# Side-chain replacements in a nanobody against an Aliivibrio DUF3024 protein

This site on the DUF3024 domain-containing protein from Aliivibrio posed a mixed chemical problem. Nonpolar proline, valine and leucine side chains lay near acidic residues and exposed backbone groups, so a binder had to bury greasy surface without leaving polar atoms unpartnered. All structures and outcomes described here were computed, and none was measured.

Target sequence: MAFSEFELKRYGKVIEDFLVVHRPPIELRVQVDISYRIDGQSIEIFELRPVWNDPTKITECSIAKATYVKSKNEWKIYWMKSDFKWHSYEPVQSVKELSSFTETVAADEYSCFWG

Starting nanobody (VHH): EVQLVESGGGLVQAGGSLRLSCAASGSIGFIWLSRWYRQAPGKQRELVASIIWSGYTNYVDSVKGRFTISRDNAENTLYLQMNSLKPEDTAVYYCWDRILREGFNDYWGQGTQVTVSS

Structure prediction before any mutation:
Amino acid sequence: MAFSEFELKRYGKVIEDFLVVHRPPIELRVQVDISYRIDGQSIEIFELRPVWNDPTKITECSIAKATYVKSKNEWKIYWMKSDFKWHSYEPVQSVKELSSFTETVAADEYSCFWG
Amino acid sequence: EVQLVESGGGLVQAGGSLRLSCAASGSIGFIWLSRWYRQAPGKQRELVASIIWSGYTNYVDSVKGRFTISRDNAENTLYLQMNSLKPEDTAVYYCWDRILREGFNDYWGQGTQVTVSS
């Protein structure tokens, strides 16, 4: 089931607030930037990097994902491991609020998301 | 290349305070993420505190309320203010920076000894 228009606006605001604080300075964004996408009931945060030999092409490097589980009214948290697959984020497997997801990614207590 | 040098360690009585510094030198790009780790004898290195580019901080539970991580971006210096020190805080403390400079690169300092006597 996809999010409603109101849900998209609400959740987008949460992620945009995170991005206002966490995007690199504008002059560095040609080397690395941070963005998000909403896909079904999942919200993914990723880095944008130019392709080495063609700066007109952009590569997405997946960082974190939150998937809304309507039956439990919660968000499951995933991270991208070196096998290029989504794995449950074991230290904090789920949160009640999307803003708790963005706080978890920002804190990165176990060096999973940023490094 | 970038070099990280810790300073400020030493011997201190329980209940006392120390301020660790980690000066970054060389061709410094943009510091994305900074951390303090510590390693007590016979134990694994553990994360103590972190600060990201945007100013968000985090701490291991055992130091919350006692330790403060901060960074002076103008001087490229990372700090760890350690208050209410306990013998359990005795360890070699290491700074670590992730720096954006033609991609992300990680740098470690060589460590500074903190010894807390009872």

Residues were numbered sequentially along each chain, rather than by an antibody convention. Replacements were always made in the binder, and each candidate was compared with its parent, the best design up to that point.

In the starting model, binder F30, W32 and W53 covered the target's P24 and P25, while L100 and F104 met target V32. Binder R35 formed a salt bridge with target D108, and R98 hydrogen-bonded to the backbone of target W114.

## F30->I + Y56->F

The F30->I + Y56->F candidate looked like a step backward in predicted binding. F30 in CDR1 had rested against target P25 and L28, and Y56 in CDR2 against target H22 and A106. The candidate could not be placed reliably on the target. Losing either the ring at 30 or the hydroxyl at 56 might have been responsible.

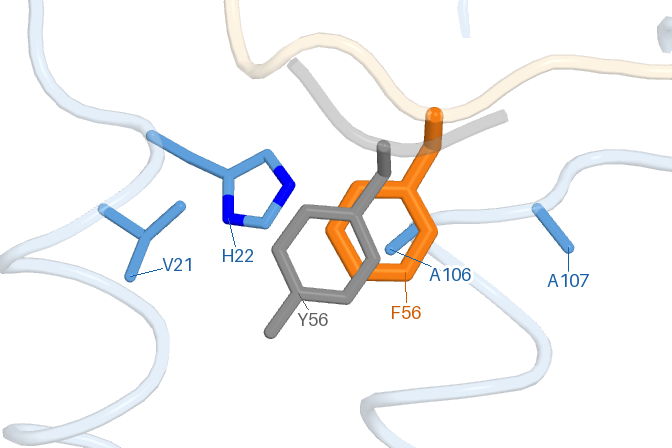
Y56->F near target V21, H22, A106 and A107, with the old side chain gray, the new one orange and target residues blue. These views use one predicted model apiece and draw its polar contacts as dashes; a bond that most other predictions lack is treated as absent in the text.

## S54->T

Predicted engagement of the target intensified greatly with S54->T. This CDR2 position stayed against target V21 and H22, although the serine's hydrogen bond to H22 disappeared. Binder W53 exchanged target R23 and P24 for I34 and W114, W32 left target I34, and L33 reached target G115. Threonine's extra methyl group may have suited the neighboring valine and reseated the loop. This candidate became the parent.

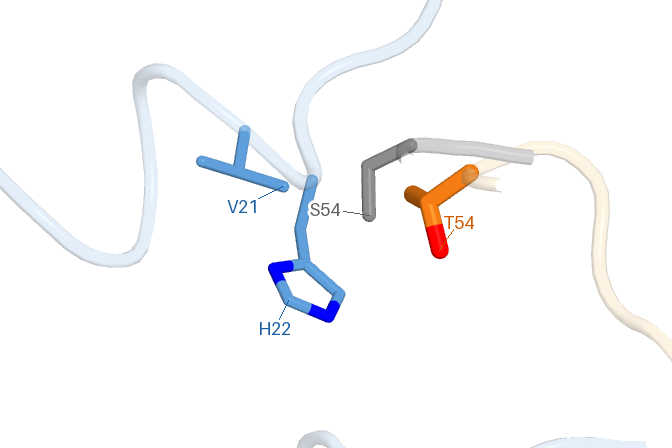
S54->T beside target V21 and H22.

## G103->L

Carrying G103->L, the binder was predicted to be much weaker than the parent. The backbone of G103 in CDR3 had hydrogen-bonded to target Q31, and the candidate had no dependable pose. Leucine may have crowded the turn or disfavored a backbone conformation open to glycine.

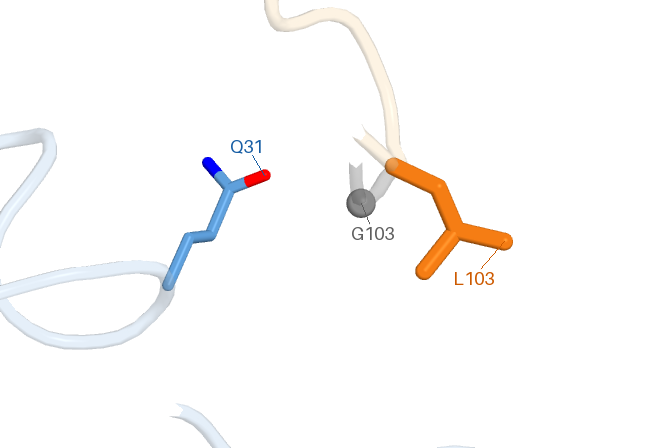
G103->L beside target Q31.

## F104->W

F104->W sent predicted affinity sharply down. F104 in CDR3 had lain against target V32 and R49, and no trustworthy complex emerged with tryptophan. The larger indole may have fitted poorly in this parent's arrangement.

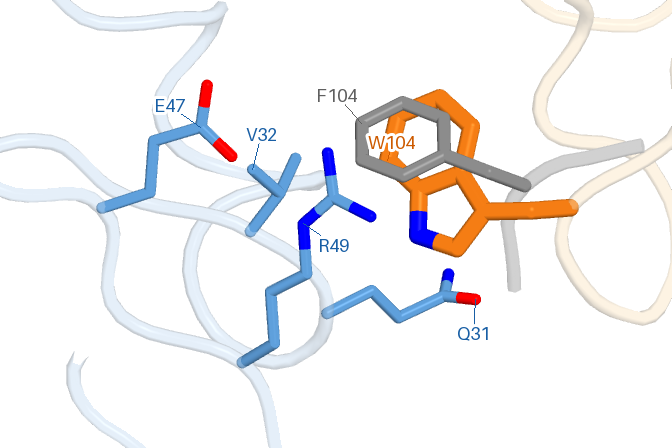
F104->W among target Q31, V32, E47 and R49.

## L33->N + E102->D

For modelled binding, L33->N + E102->D was detrimental. L33 in CDR1 had contacted target G115, whereas asparagine only grazed W114 and G115. In CDR3, D102 kept the backbone hydrogen bond to target Q31. Binder N58 also lost its contacts with target D108 and S111 while gaining a hydrogen bond to the A107 backbone. Reduced nonpolar contact at 33 was a plausible cause, but neither replacement was tested alone.

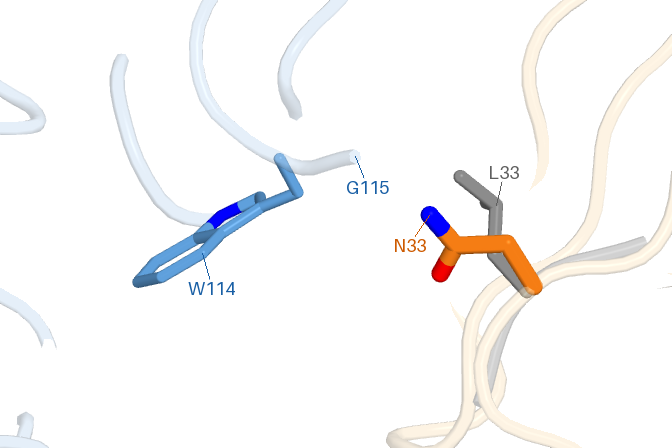
L33->N near target W114 and G115.

## L100->I

Predicted affinity after L100->I stood about level with the parent's. Leucine in CDR3 had touched target L28, Q31 and V32, and isoleucine retained Q31 and V32. Moving the branch point apparently preserved enough nonpolar contact. The parent was kept.

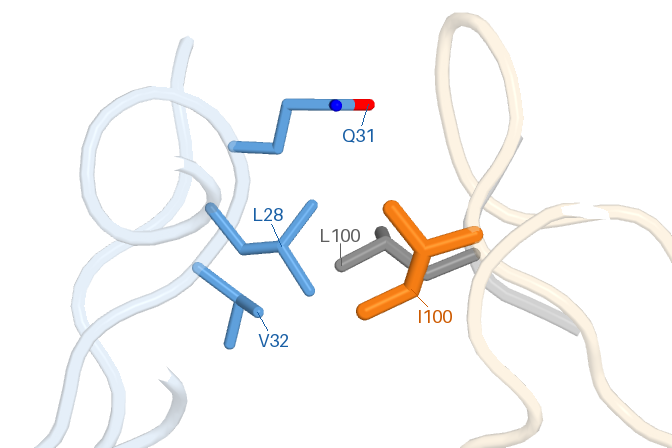
L100->I near target L28, Q31 and V32.

## T54->S + R101->Y

In the model, T54->S + R101->Y looked like a large setback. T54 had contacted target V21 and H22, while R101 in CDR3 had only brushed target Q31. The candidate's placement was uncertain. Reverting to serine presumably surrendered the earlier gain, although the tyrosine may also have contributed.

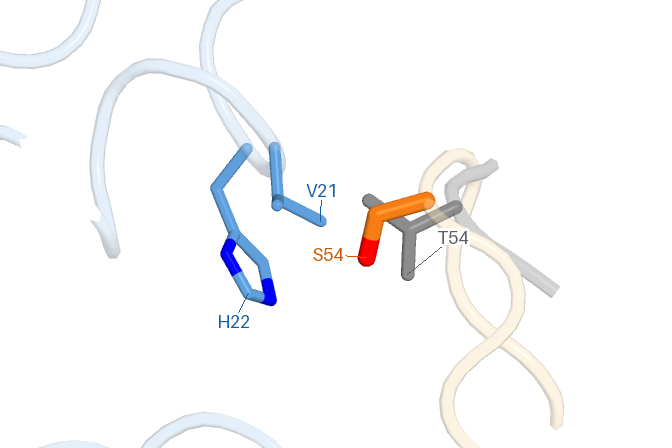
T54->S beside target V21 and H22.

## R101->N

Modelled engagement waned with R101->N. Arginine's marginal contact with target Q31 gave way to no persistent contact. Binder R98 lost target G115, while W32 regained target I34. These small changes did not clearly explain the decline.

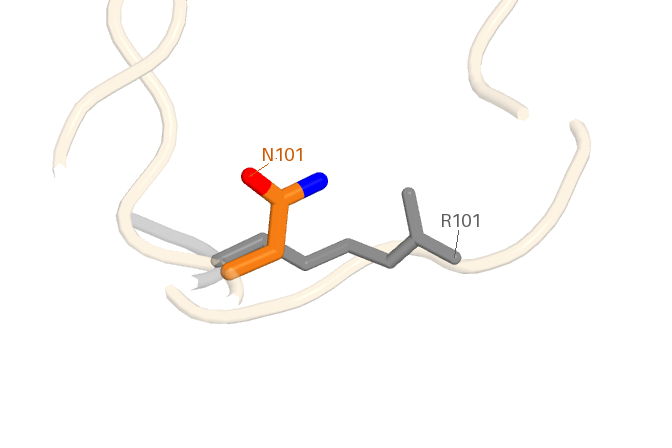
R101->N, with no target residue close enough to be drawn.

## E102->G

With E102->G, the nanobody was expected to bind far more strongly than the parent. The backbone hydrogen bond to target Q31 survived, but the pose shifted. Binder W32 left target V32, settled against H22 and I34, and hydrogen-bonded to the H22 backbone. Binder L33 and I52 lost target G115 and W114, respectively. Glycine may have relaxed the CDR3 turn, and removing a negative charge may have helped near an acidic surface. This candidate became the parent.

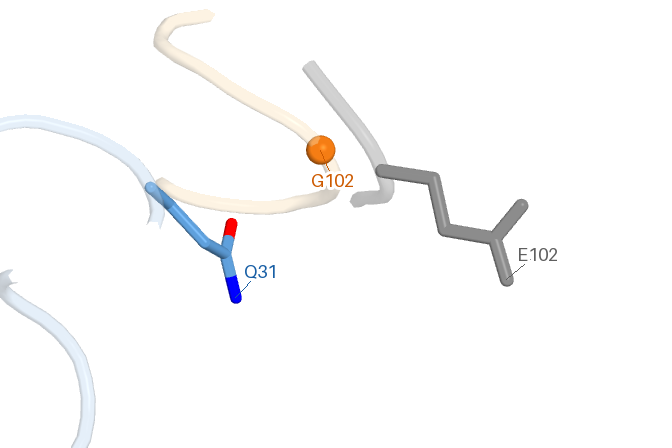
E102->G beside target Q31.

## N58->H + F104->W

N58->H + F104->W moved predicted affinity up. In CDR2, H58 kept asparagine's contact with target A107 and added contact and a hydrogen bond with E109. In the shifted pose, F104 had lain against target V32 and E47; tryptophan kept both and hydrogen-bonded to E47.

Both new rings could donate a hydrogen bond to a carboxylate, but neither replacement was isolated in this parent. The contrast with the earlier F104->W result suggested that the shifted pose, or H58, changed what position 104 could accommodate. Both replacements were carried forward.

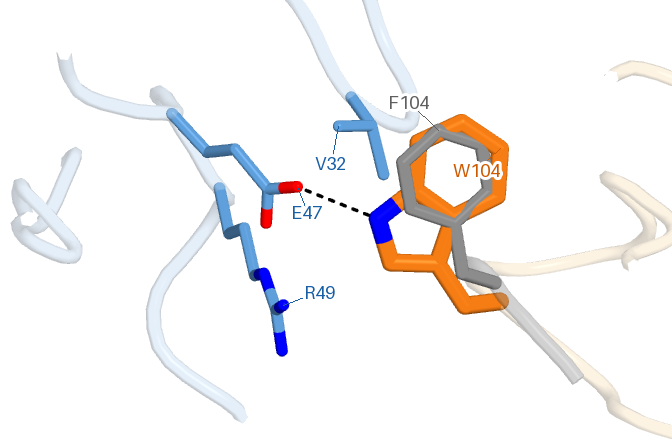
F104->W near target V32, E47 and R49.

## T54->F

T54->F was strongly detrimental to predicted binding. In this parent, threonine touched target V21 and hydrogen-bonded to its backbone. The candidate yielded no reliable pose, probably because phenylalanine was too bulky and lacked a hydroxyl.

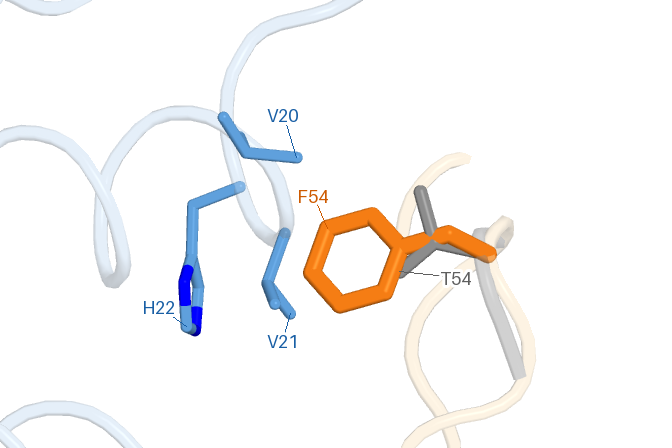
T54->F laid onto the parent's pose, near target V20, V21 and H22.

## Y56->K + L100->I

After Y56->K + L100->I, computed affinity remained close to the parent's. Lysine contacted target V21 as tyrosine had, perhaps through its aliphatic stem. Isoleucine preserved leucine's contacts with target P24, L28, Q31 and V32. Neither replacement was retained.

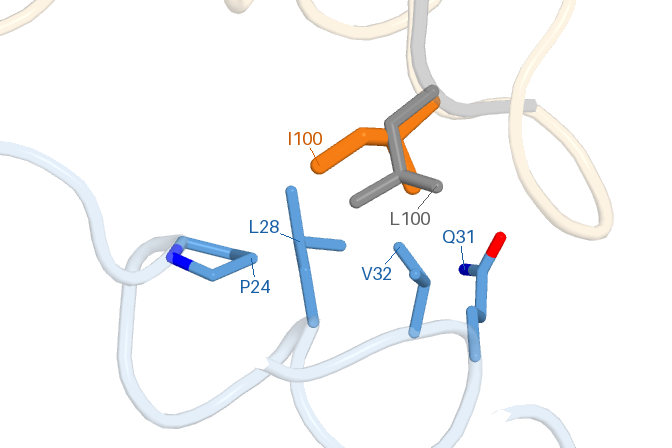
L100->I among target P24, L28, Q31 and V32.

## R98->G + W104->D

R98->G + W104->D looked like a long step backward in the predictions. R98 in CDR3 had hydrogen-bonded to the target's W114 backbone, and W104 had engaged target V32 and E47. No credible complex was obtained. Glycine removed a donor, and aspartate would have put a negative charge near E47, so either could have been damaging.

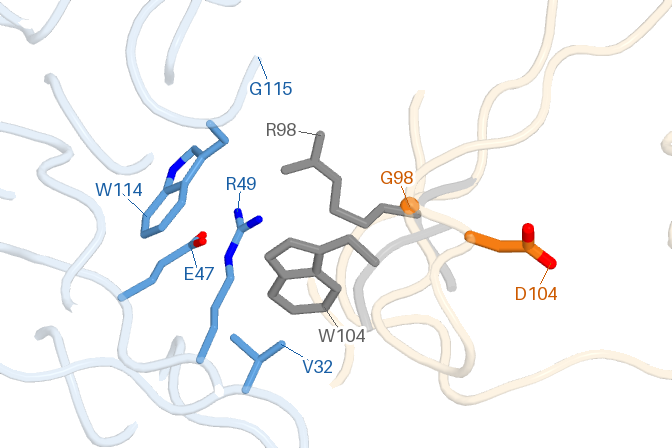
R98->G + W104->D laid onto the parent's pose, near target V32, E47, R49, W114 and G115.

## T54->P

Predicted engagement fell steeply with T54->P. Threonine's contact and hydrogen bond with target V21 had no dependable counterpart, since the candidate could not be positioned with confidence. Proline lacked both a hydroxyl and a backbone NH, and may have distorted CDR2.

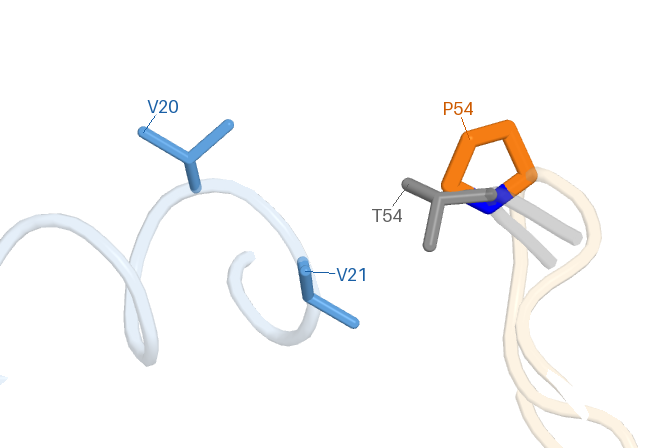
T54->P laid onto the parent's pose, near target V20 and V21.

## L100->I in the four-replacement parent

Carrying L100->I alone, the binder was predicted to be essentially no different from the parent. Contacts with target P24, L28, Q31 and V32 all persisted, suggesting that either branched isomer filled this patch. Leucine was kept.

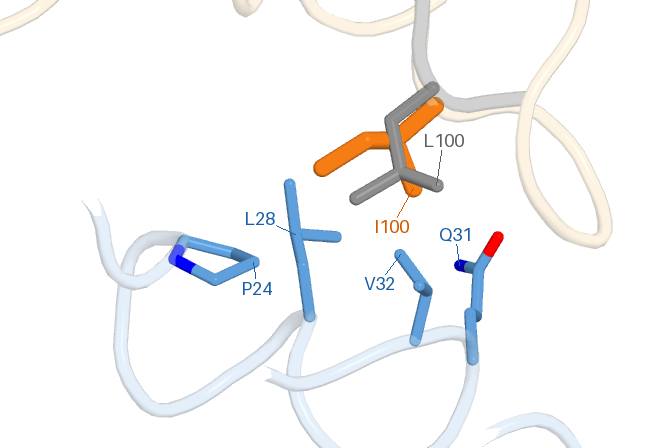
L100->I beside target P24, L28, Q31 and V32.

## L100->M

L100->M brought predicted affinity down. Methionine reached the same target residues, P24, L28, Q31 and V32, but binder W104 lost its packing against target E47. The longer, more flexible chain may have supported the neighboring loop less well than leucine or isoleucine.

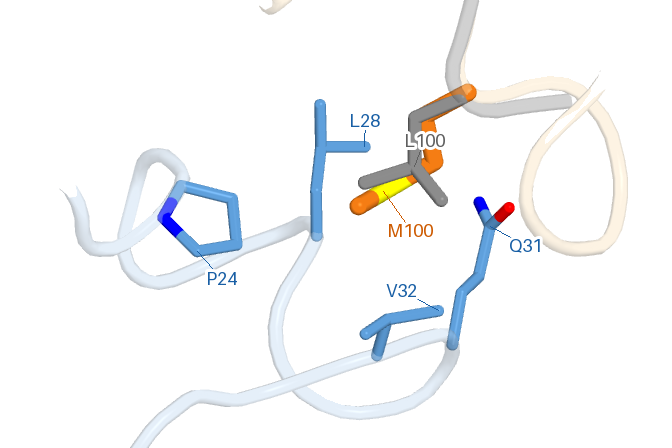
L100->M among target P24, L28, Q31 and V32.

## The resulting design and what the target favored

The best design carried S54->T + N58->H + E102->G + F104->W. It had a confidently modelled interface and was predicted to bind far better than the starting nanobody.

Final sequence: EVQLVESGGGLVQAGGSLRLSCAASGSIGFIWLSRWYRQAPGKQRELVASIIWTGYTHYVDSVKGRFTISRDNAENTLYLQMNSLKPEDTAVYYCWDRILRGGWNDYWGQGTQVTVSS

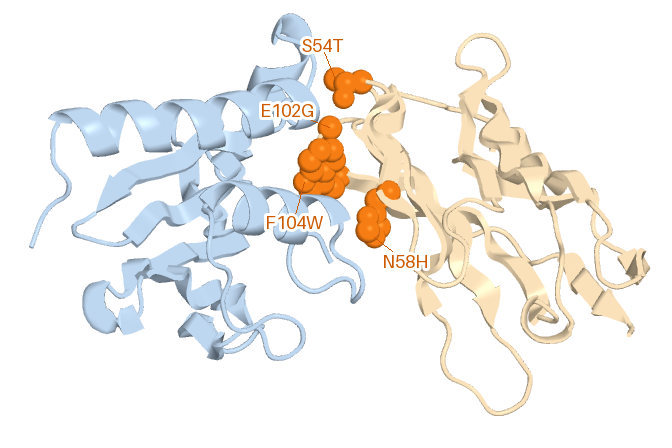
The whole final complex, with the target pale blue, the binder pale orange and side chains that differ from the start as orange spheres.

The modelled interface rested on binder F30, W32 and W53 around the target's P24 and P25, with R35 pairing with target D108 and R98 bonding to the W114 backbone. These roles were read from contacts, since none of these positions was replaced alone.

The predictions favored a small, branched, hydroxyl-bearing threonine at binder position 54 against target V21, and leucine or isoleucine at 100 against target P24, L28 and V32. They favored glycines at 102 and 103, where the backbone met target Q31, and arginine over asparagine at 101. Histidine at 58 and tryptophan at 104, donating to target E109 and E47, were favored together once G102 was present. Position 56 appeared to tolerate lysine.

The predictions argued against phenylalanine or proline at 54, leucine at 103, methionine at 100, and stripping R98 while placing an acid at 104. They also cautioned against judging tryptophan at 104 apart from the surrounding sequence and pose.